Biochemist: What surface does this antibody Fv cover on its target, argininosuccinate lyase from Acetobacteraceae?

The target, possibly a single domain, is: MRRRRLAILATAMLLSPLAAGGAQAQSRLDFSLANSTGYEINEVYVSPTSADAWGSDVLGQDTLPAGRATGIRFNPAASTCRWDMKVVYADGDTSEWRNLDLCRISRITLFWNRQAGTTRAVTE

The starting binder is: VH: EVQLVESGGGLIQPGGSLRLSCAASGLTLSKSAMHWVRQAPGKGLEWVSVLGTKGNTFYADSVKGRFTISRNNSKNTLYLQMNSLRAEDTAIYYCARRDDFGLDSWGQGTLVTVSS VL: DIQMTQSPSSVSASVGDRVTITCRASQGISNKLAWYQQKPGKAPQLLIYAASRLQSGVPPRFSGSGSGTDFTLTITSLQPEDFASYYCQQSKIGQAITFGGGTKVEIK

The two are predicted to dock like this:
């Protein structure tokens, strides 16, 4: 059930373009990840569902604070639509979502579901 | 092989201070959430503190304001600075690594005794 | 804080017996529950994670079940090396990690 991946794969790239005129090629897989859990997210991993290991933390040295969003960017050469995502919180707890159709999803918002005791992902 | 070795425990009077160390080998401390868990003699396990991979810290209410968790990445060593010690802080203190599964690696513990 | 109520606090049993230990959370924790085994004078060891998944090297006589608030650890045929203390533990984001009070399994 739980998946752990160590592969260095065709990868997501987290970008916050601060410089004018520095555009990167867009991928249809790119999406906005919004953190509405109320908790800081330390790490984000994405990998193709067909792969058997996670790549690098796409936040790099940064975190995704509660109430904030970030763009998750993909290598334009990436050709598959189905991806898994894992987030790691500051205390080491994790949440995973499998088989996300990133060819159709442009936004994922994470909410804390107190009744279930889990983080829910709402896709758009 | 992952190894965690705690040190720095001992006998101290109430109000005193101690610093515990947890030397790690077989893992890079900065890549895991690292925890302190304590166990009073004859009692159960009590979570104390966590240091997250990006430097964020959290503490049990019973130790907030008195204990500080930190690490030195170049020495691959986790610390627990304990100030204003009380008799109820008497325990074996374990360091533990959190992975996706839980606290999967534990040290053997170091005993702290707080008594007059 | 999430309170974990573990029972029984102790059980006397013989080799070959079935032992059942329960853990109840004061609010829903999904499957975010682990079980630990601790032998006297030793550090705890992770036994079961995600309520029902066995850690590597754990014998199949151990099993975990439950979700939400009610969880069970079962040992289906107790062996001499299983006489130990057992703890449940929850870890929910943004919450203090909480252990159950423990269950000591003793030889009858």

Structural biologist: It covers strands and loops bearing acidic residues, including Glu40, Glu43, Asp57, Asp91 and Asp93, and an aromatic patch of Tyr39, Tyr89 and Trp112. Target residues have no prefix, H: and L: mark the binder's heavy and light chains, and numbering is sequential along each. Every structure and binding effect here is computed, not measured.

Biochemist: How does the first round, L:I93K, fare?

Structural biologist: It ranks about the same, so the starting design remains the reference, our best so far. In CDR-L3, L:Ile93 rests against Tyr39, Tyr89 and Trp112, and its backbone hydrogen-bonds to Asp93. Lysine keeps only Tyr39, which L:Gln95 now also touches, perhaps offsetting the losses.

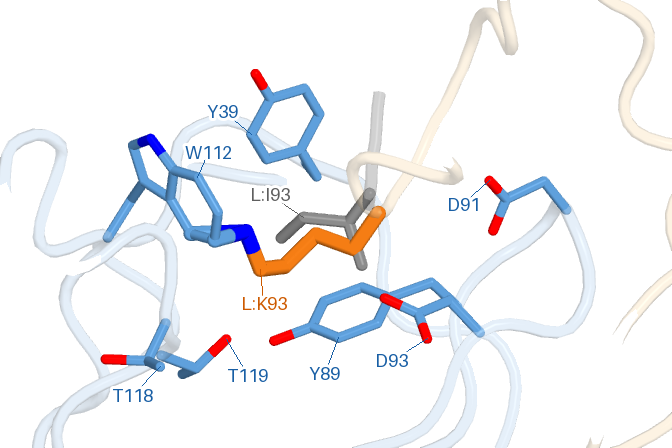
L:I93K near Tyr39, Tyr89, Asp93 and Trp112, with the old side chain gray, the new one orange and target residues blue. Throughout, dashed lines are the polar contacts of just the one model drawn; a bond that most other predictions lack is treated as absent in the text.

Biochemist: What about H:F101W/L:K32R?

Structural biologist: That pair ranks worse and is dropped. In the reference, H:Phe101 lies against Arg2, while L:Lys32 forms a salt bridge with Asp93 and a hydrogen bond to the Thr94 backbone. The larger replacements may fit poorly, but the variant has no reliable placement, and neither edit can be singled out.

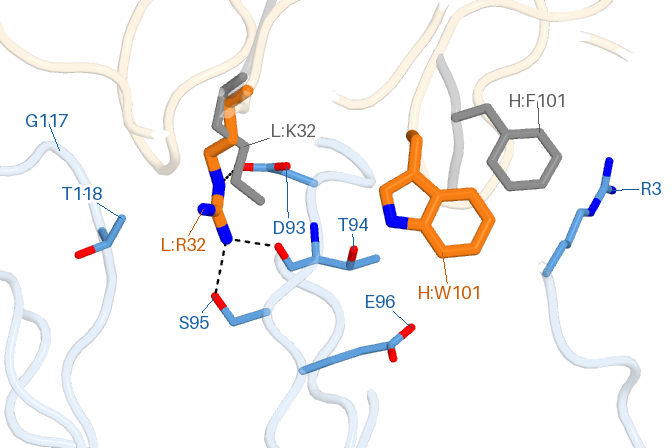
H:F101W/L:K32R with Arg3, Asp93, Thr94 and Glu96.

Biochemist: And L:G94I?

Structural biologist: It comes out behind in the prediction, so glycine stays. L:Gly94 only grazes Tyr39 and Asp91, and the isoleucine variant's position on the target is uncertain. Possibly CDR-L3 needs glycine's small size or backbone freedom here.

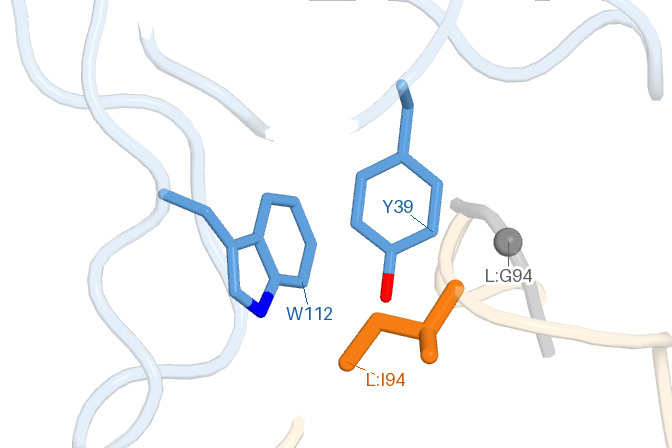
L:G94I beside Tyr39 and Trp112.

Biochemist: What happens with H:H35Y/L:K92Q?

Structural biologist: This is a better predicted binder and becomes the reference. In CDR-H1, tyrosine preserves histidine's hydrogen bond to the Asp91 backbone. L:Gln92 sheds lysine's charge, still leans on Trp112 and also reaches Gly117. Elsewhere, H:Thr53 gains a hydrogen bond to Asn42. Either edit, or both, could be responsible.

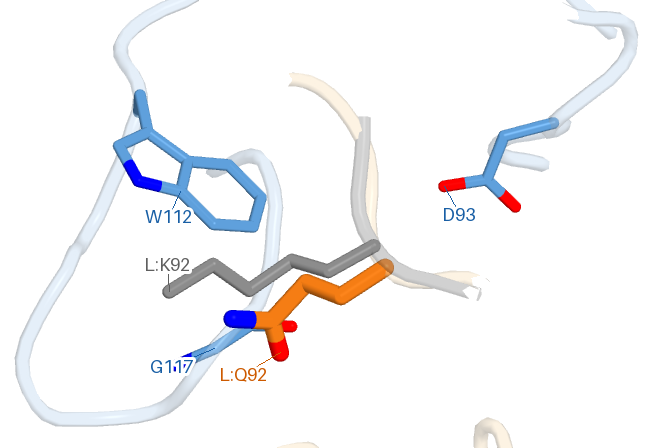
L:K92Q with Asp93, Trp112 and Gly117.

Biochemist: How does L:I93S do on that background?

Structural biologist: It ranks worse and is set aside. Serine retains Tyr39 and the backbone bond to Asp93, even adding a side-chain bond there, but gives up isoleucine's packing against Tyr89, Asp93 and Trp112. The H:Thr53 bond to Asn42 and the L:Arg53 contact with Met1 also disappear. Serine may be too short, although lysine lost aromatic contacts earlier without penalty, so that cannot be the whole explanation.

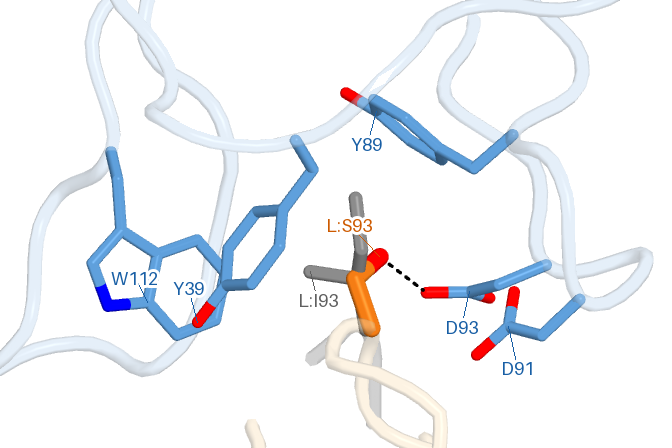
L:I93S among Tyr39, Tyr89, Asp93 and Trp112.

Biochemist: Where does H:K54R/H:F101L land?

Structural biologist: Far behind in the prediction, and neither edit is kept. In CDR-H2, H:Lys54 pairs with Asp57 and hydrogen-bonds to the backbones of Asn42, Gly60 and Asp62. Arginine holds the salt bridge but loses the Asn42 and Asp62 bonds and the Gln61 contact. L:Arg53 also leaves Met1, while H:101 hardly meets the target as either residue. I suspect lysine's compact ammonium group suits those carbonyls better than a flat guanidinium, though the paired edits leave that unproven.

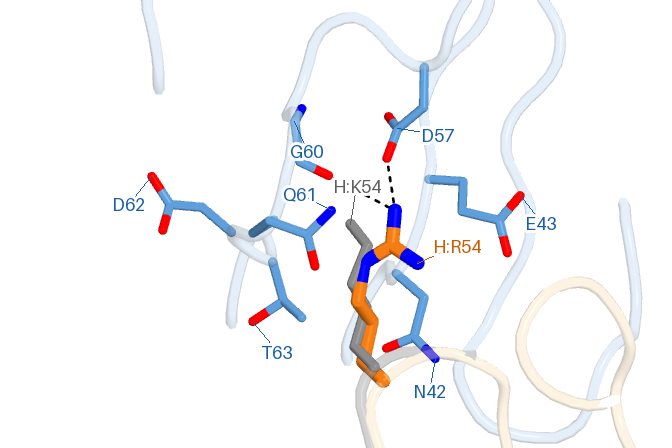
H:K54R with Asn42, Asp57, Gly60 and Asp62.

Biochemist: What does H:Y35K do?

Structural biologist: It makes the design far less likely to bind, by the model, so tyrosine remains. H:Tyr35 bonds to the backbone of Asp91, and with lysine no dependable complex emerges. Histidine and tyrosine both make that bond, suggesting that a polar ring suits this site better than a flexible cation, despite the nearby acid.

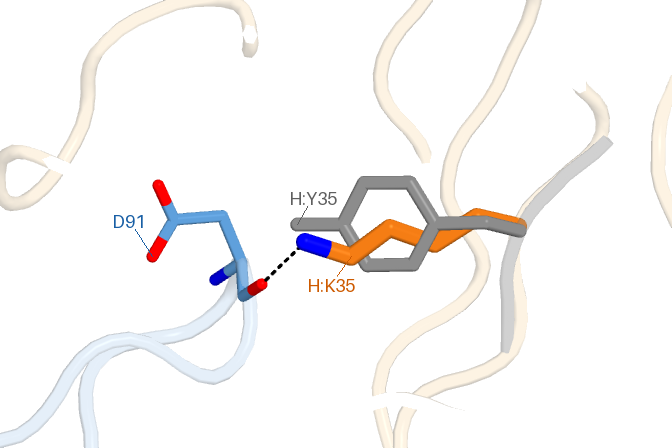
H:Y35K next to Asp91.

Biochemist: And L:I93K, now alongside H:H35Y/L:K92Q?

Structural biologist: This time it ranks better and joins the reference. Lysine keeps isoleucine's contacts with Tyr39, Tyr89, Asp93 and Trp112, including the backbone bond, and adds a hydrogen bond to Thr119. L:Gln92 gains one to the Gly117 backbone, although L:Arg53 loses Met1 and H:Asp100 sits near the like-charged Glu96. Lysine's hydrocarbon stem plausibly stands in for isoleucine while its tip finds a polar partner. The same edit only tied earlier, so its value depends on the background.

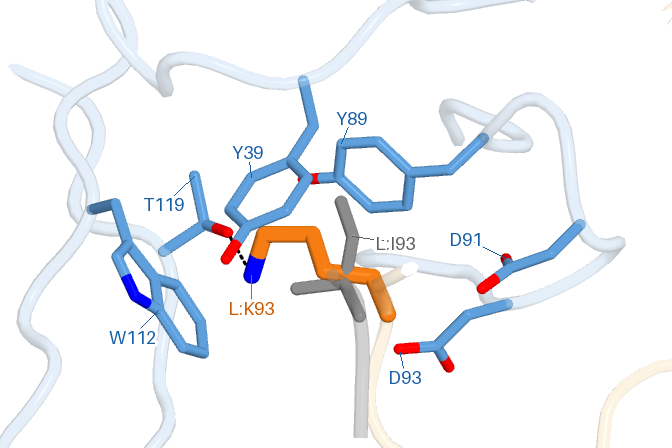
L:I93K with Tyr39, Tyr89, Trp112 and Thr119.

Biochemist: How about L:Q92I?

Structural biologist: That is a far poorer predicted binder, and glutamine stays. Isoleucine still touches Trp112 but neither contacts nor bonds to Gly117. L:Lys93 loses Thr119, and H:Thr53 no longer nestles against Glu43. A new backbone bond between L:Ser30 and Ala116 apparently cannot compensate. Glutamine's amide may help position this part of CDR-L3.

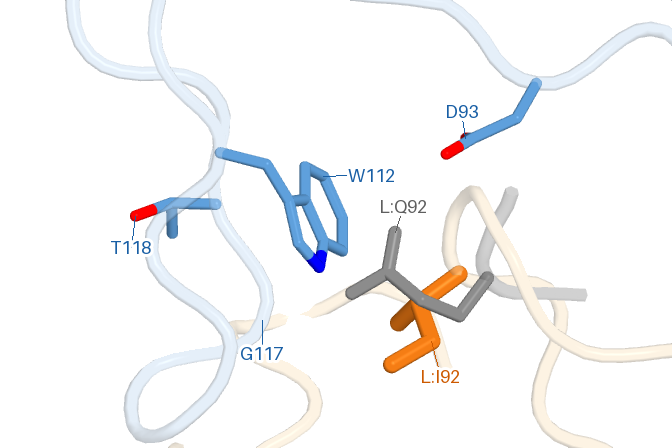
L:Q92I near Trp112, Gly117 and Thr118.

Biochemist: What comes of H:T53R/L:A50H?

Structural biologist: It ranks far worse, leaving the reference unchanged. H:Thr53 hydrogen-bonds to Asn42 and Glu43, whereas L:Ala50 has no consistent partner. Arginine might be too long for that close polar contact, but without a trustworthy structure, the histidine could equally be at fault.

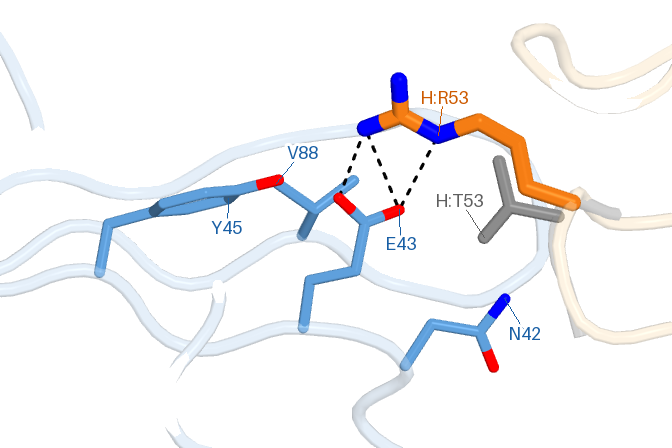
H:T53R with Asn42, Glu43, Tyr45 and Val88.

Biochemist: And the round with H:N56Y?

Structural biologist: By the model, it is less likely to bind, so asparagine is retained. H:Asn56 hydrogen-bonds to Glu40 and Asn42 while touching Ala90. Tyrosine lies against Ala90 and Asp91 without those bonds, and the packing of H:Phe58 against Ala90 and H:Thr53 against Glu43 goes too. Added bulk seems a poor trade for a well-placed amide.

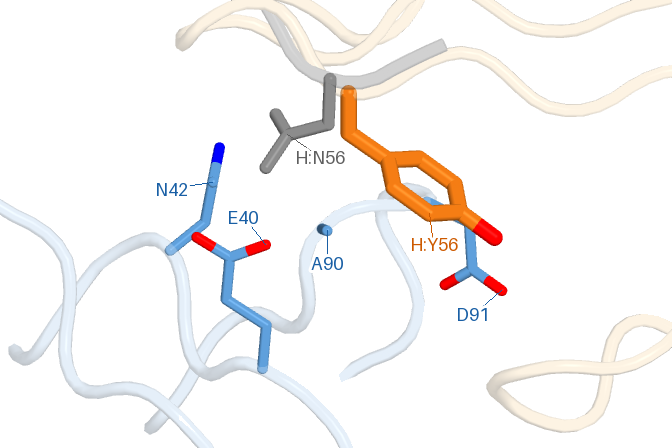
H:N56Y beside Glu40, Asn42, Ala90 and Asp91.

Biochemist: What is the result for L:Q55D?

Structural biologist: It comes out roughly level and is not adopted. L:Gln55 hydrogen-bonds to Arg3, but the shorter aspartate merely brushes it, despite their opposite charges. Meanwhile, H:Arg98 gains a bond to the Gly92 backbone and H:Asp100 is no longer close to Glu96, so the effects may cancel.

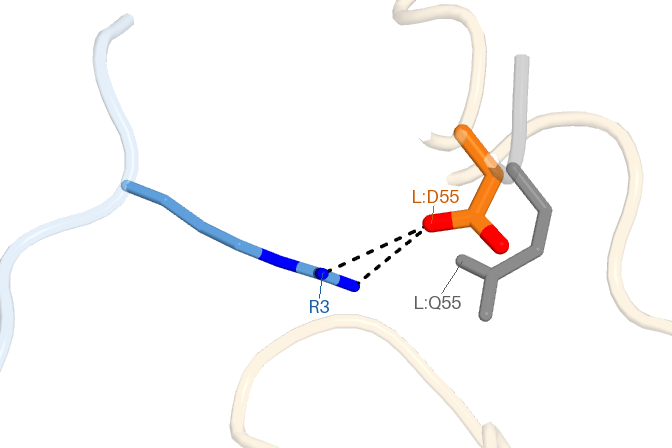
L:Q55D with Arg3.

Biochemist: How does L:R53K/L:Q92Y compare?

Structural biologist: It falls far behind in the prediction and is discarded. L:Arg53 has no stable target contact in this reference, while L:Gln92 engages Trp112 and Gly117. The variant cannot be placed with confidence. Losing the amide is a plausible cause, given L:Q92I, but this round does not isolate it.

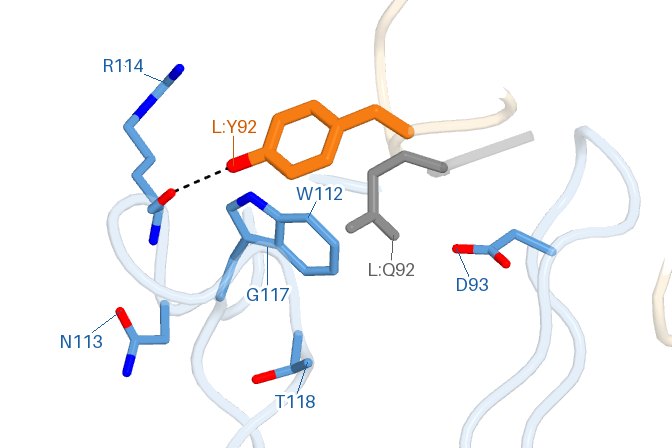
L:Q92Y near Asp93, Trp112, Arg114 and Gly117.

Biochemist: What about L:S91T?

Structural biologist: It comes out ahead in the prediction and becomes the reference. Serine and threonine both just skim Asp93. Elsewhere, H:Val50 picks up contact with Asp91, and L:Gln92 loses its packing against Gly117 while keeping the hydrogen bond. These contacts do not clearly explain the gain; threonine's branching might steady the loop.

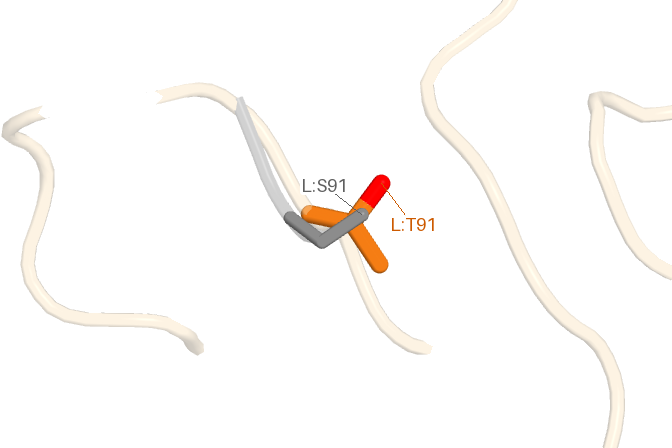
L:S91T, with no target residue near enough to be drawn.

Biochemist: And H:T53S?

Structural biologist: The ranking is essentially unchanged, so threonine stays. Serine preserves the hydrogen bonds to Asn42 and Glu43 and loses only the packing against Glu43. That suggests the hydroxyl matters more than the methyl group.

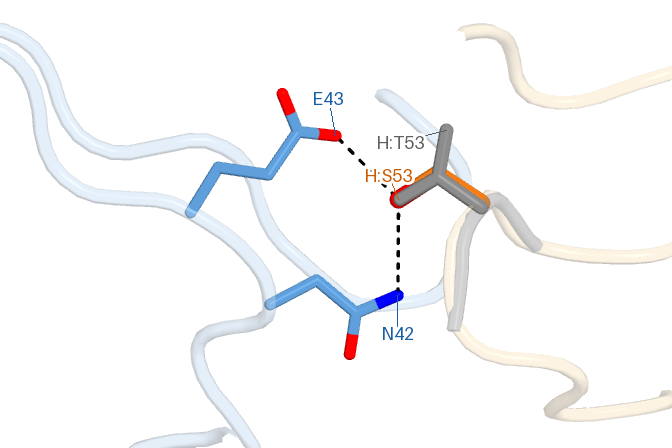
H:T53S with Asn42 and Glu43.

Biochemist: Which design is best overall?

Structural biologist: The one carrying H:H35Y/L:S91T/L:K92Q/L:I93K. It ranks far better than the start, and its interface is predicted with confidence.

Its sequence is: VH: EVQLVESGGGLIQPGGSLRLSCAASGLTLSKSAMYWVRQAPGKGLEWVSVLGTKGNTFYADSVKGRFTISRNNSKNTLYLQMNSLRAEDTAIYYCARRDDFGLDSWGQGTLVTVSS VL: DIQMTQSPSSVSASVGDRVTITCRASQGISNKLAWYQQKPGKAPQLLIYAASRLQSGVPPRFSGSGSGTDFTLTITSLQPEDFASYYCQQTQKGQAITFGGGTKVEIK

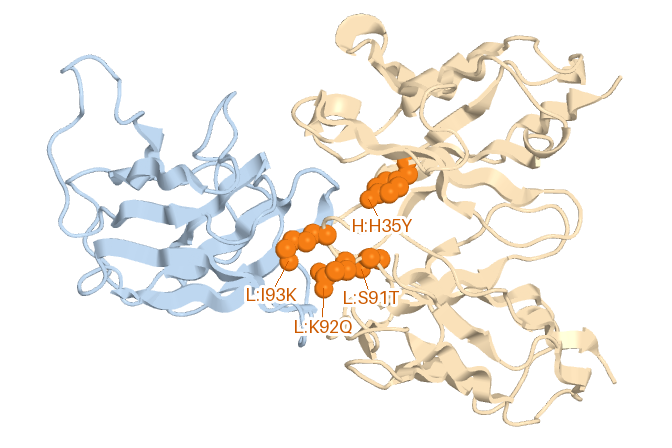
The final complex, with the target pale blue, the binder pale orange and side chains that differ from the start as orange spheres.

Biochemist: So what does this target want from a binder?

Structural biologist: The predictions favor closely fitted polar groups on its acidic surface: a small hydroxyl at H:53 for Asn42 and Glu43, lysine at H:54 for Asp57 and nearby carbonyls, an amide at H:56 for Glu40 and Asn42, and a hydrogen-bonding ring at H:35 for the Asp91 backbone. H:Arg98 and L:Lys32 supply modelled salt bridges to Asp93, while H:Asp99 pairs with Arg3 and H:Asp100 with Lys86, though none of these is edited alone.

Around the aromatic patch, they favor threonine at L:91, glutamine at L:92 and glycine at L:94. With H:H35Y/L:K92Q in place, they also favor lysine at L:93, lying along the rings and reaching Thr119. They argue against replacing those amides or that glycine with bulky hydrophobic residues, shrinking L:93 to serine, or adding a positive charge simply because an acid is nearby.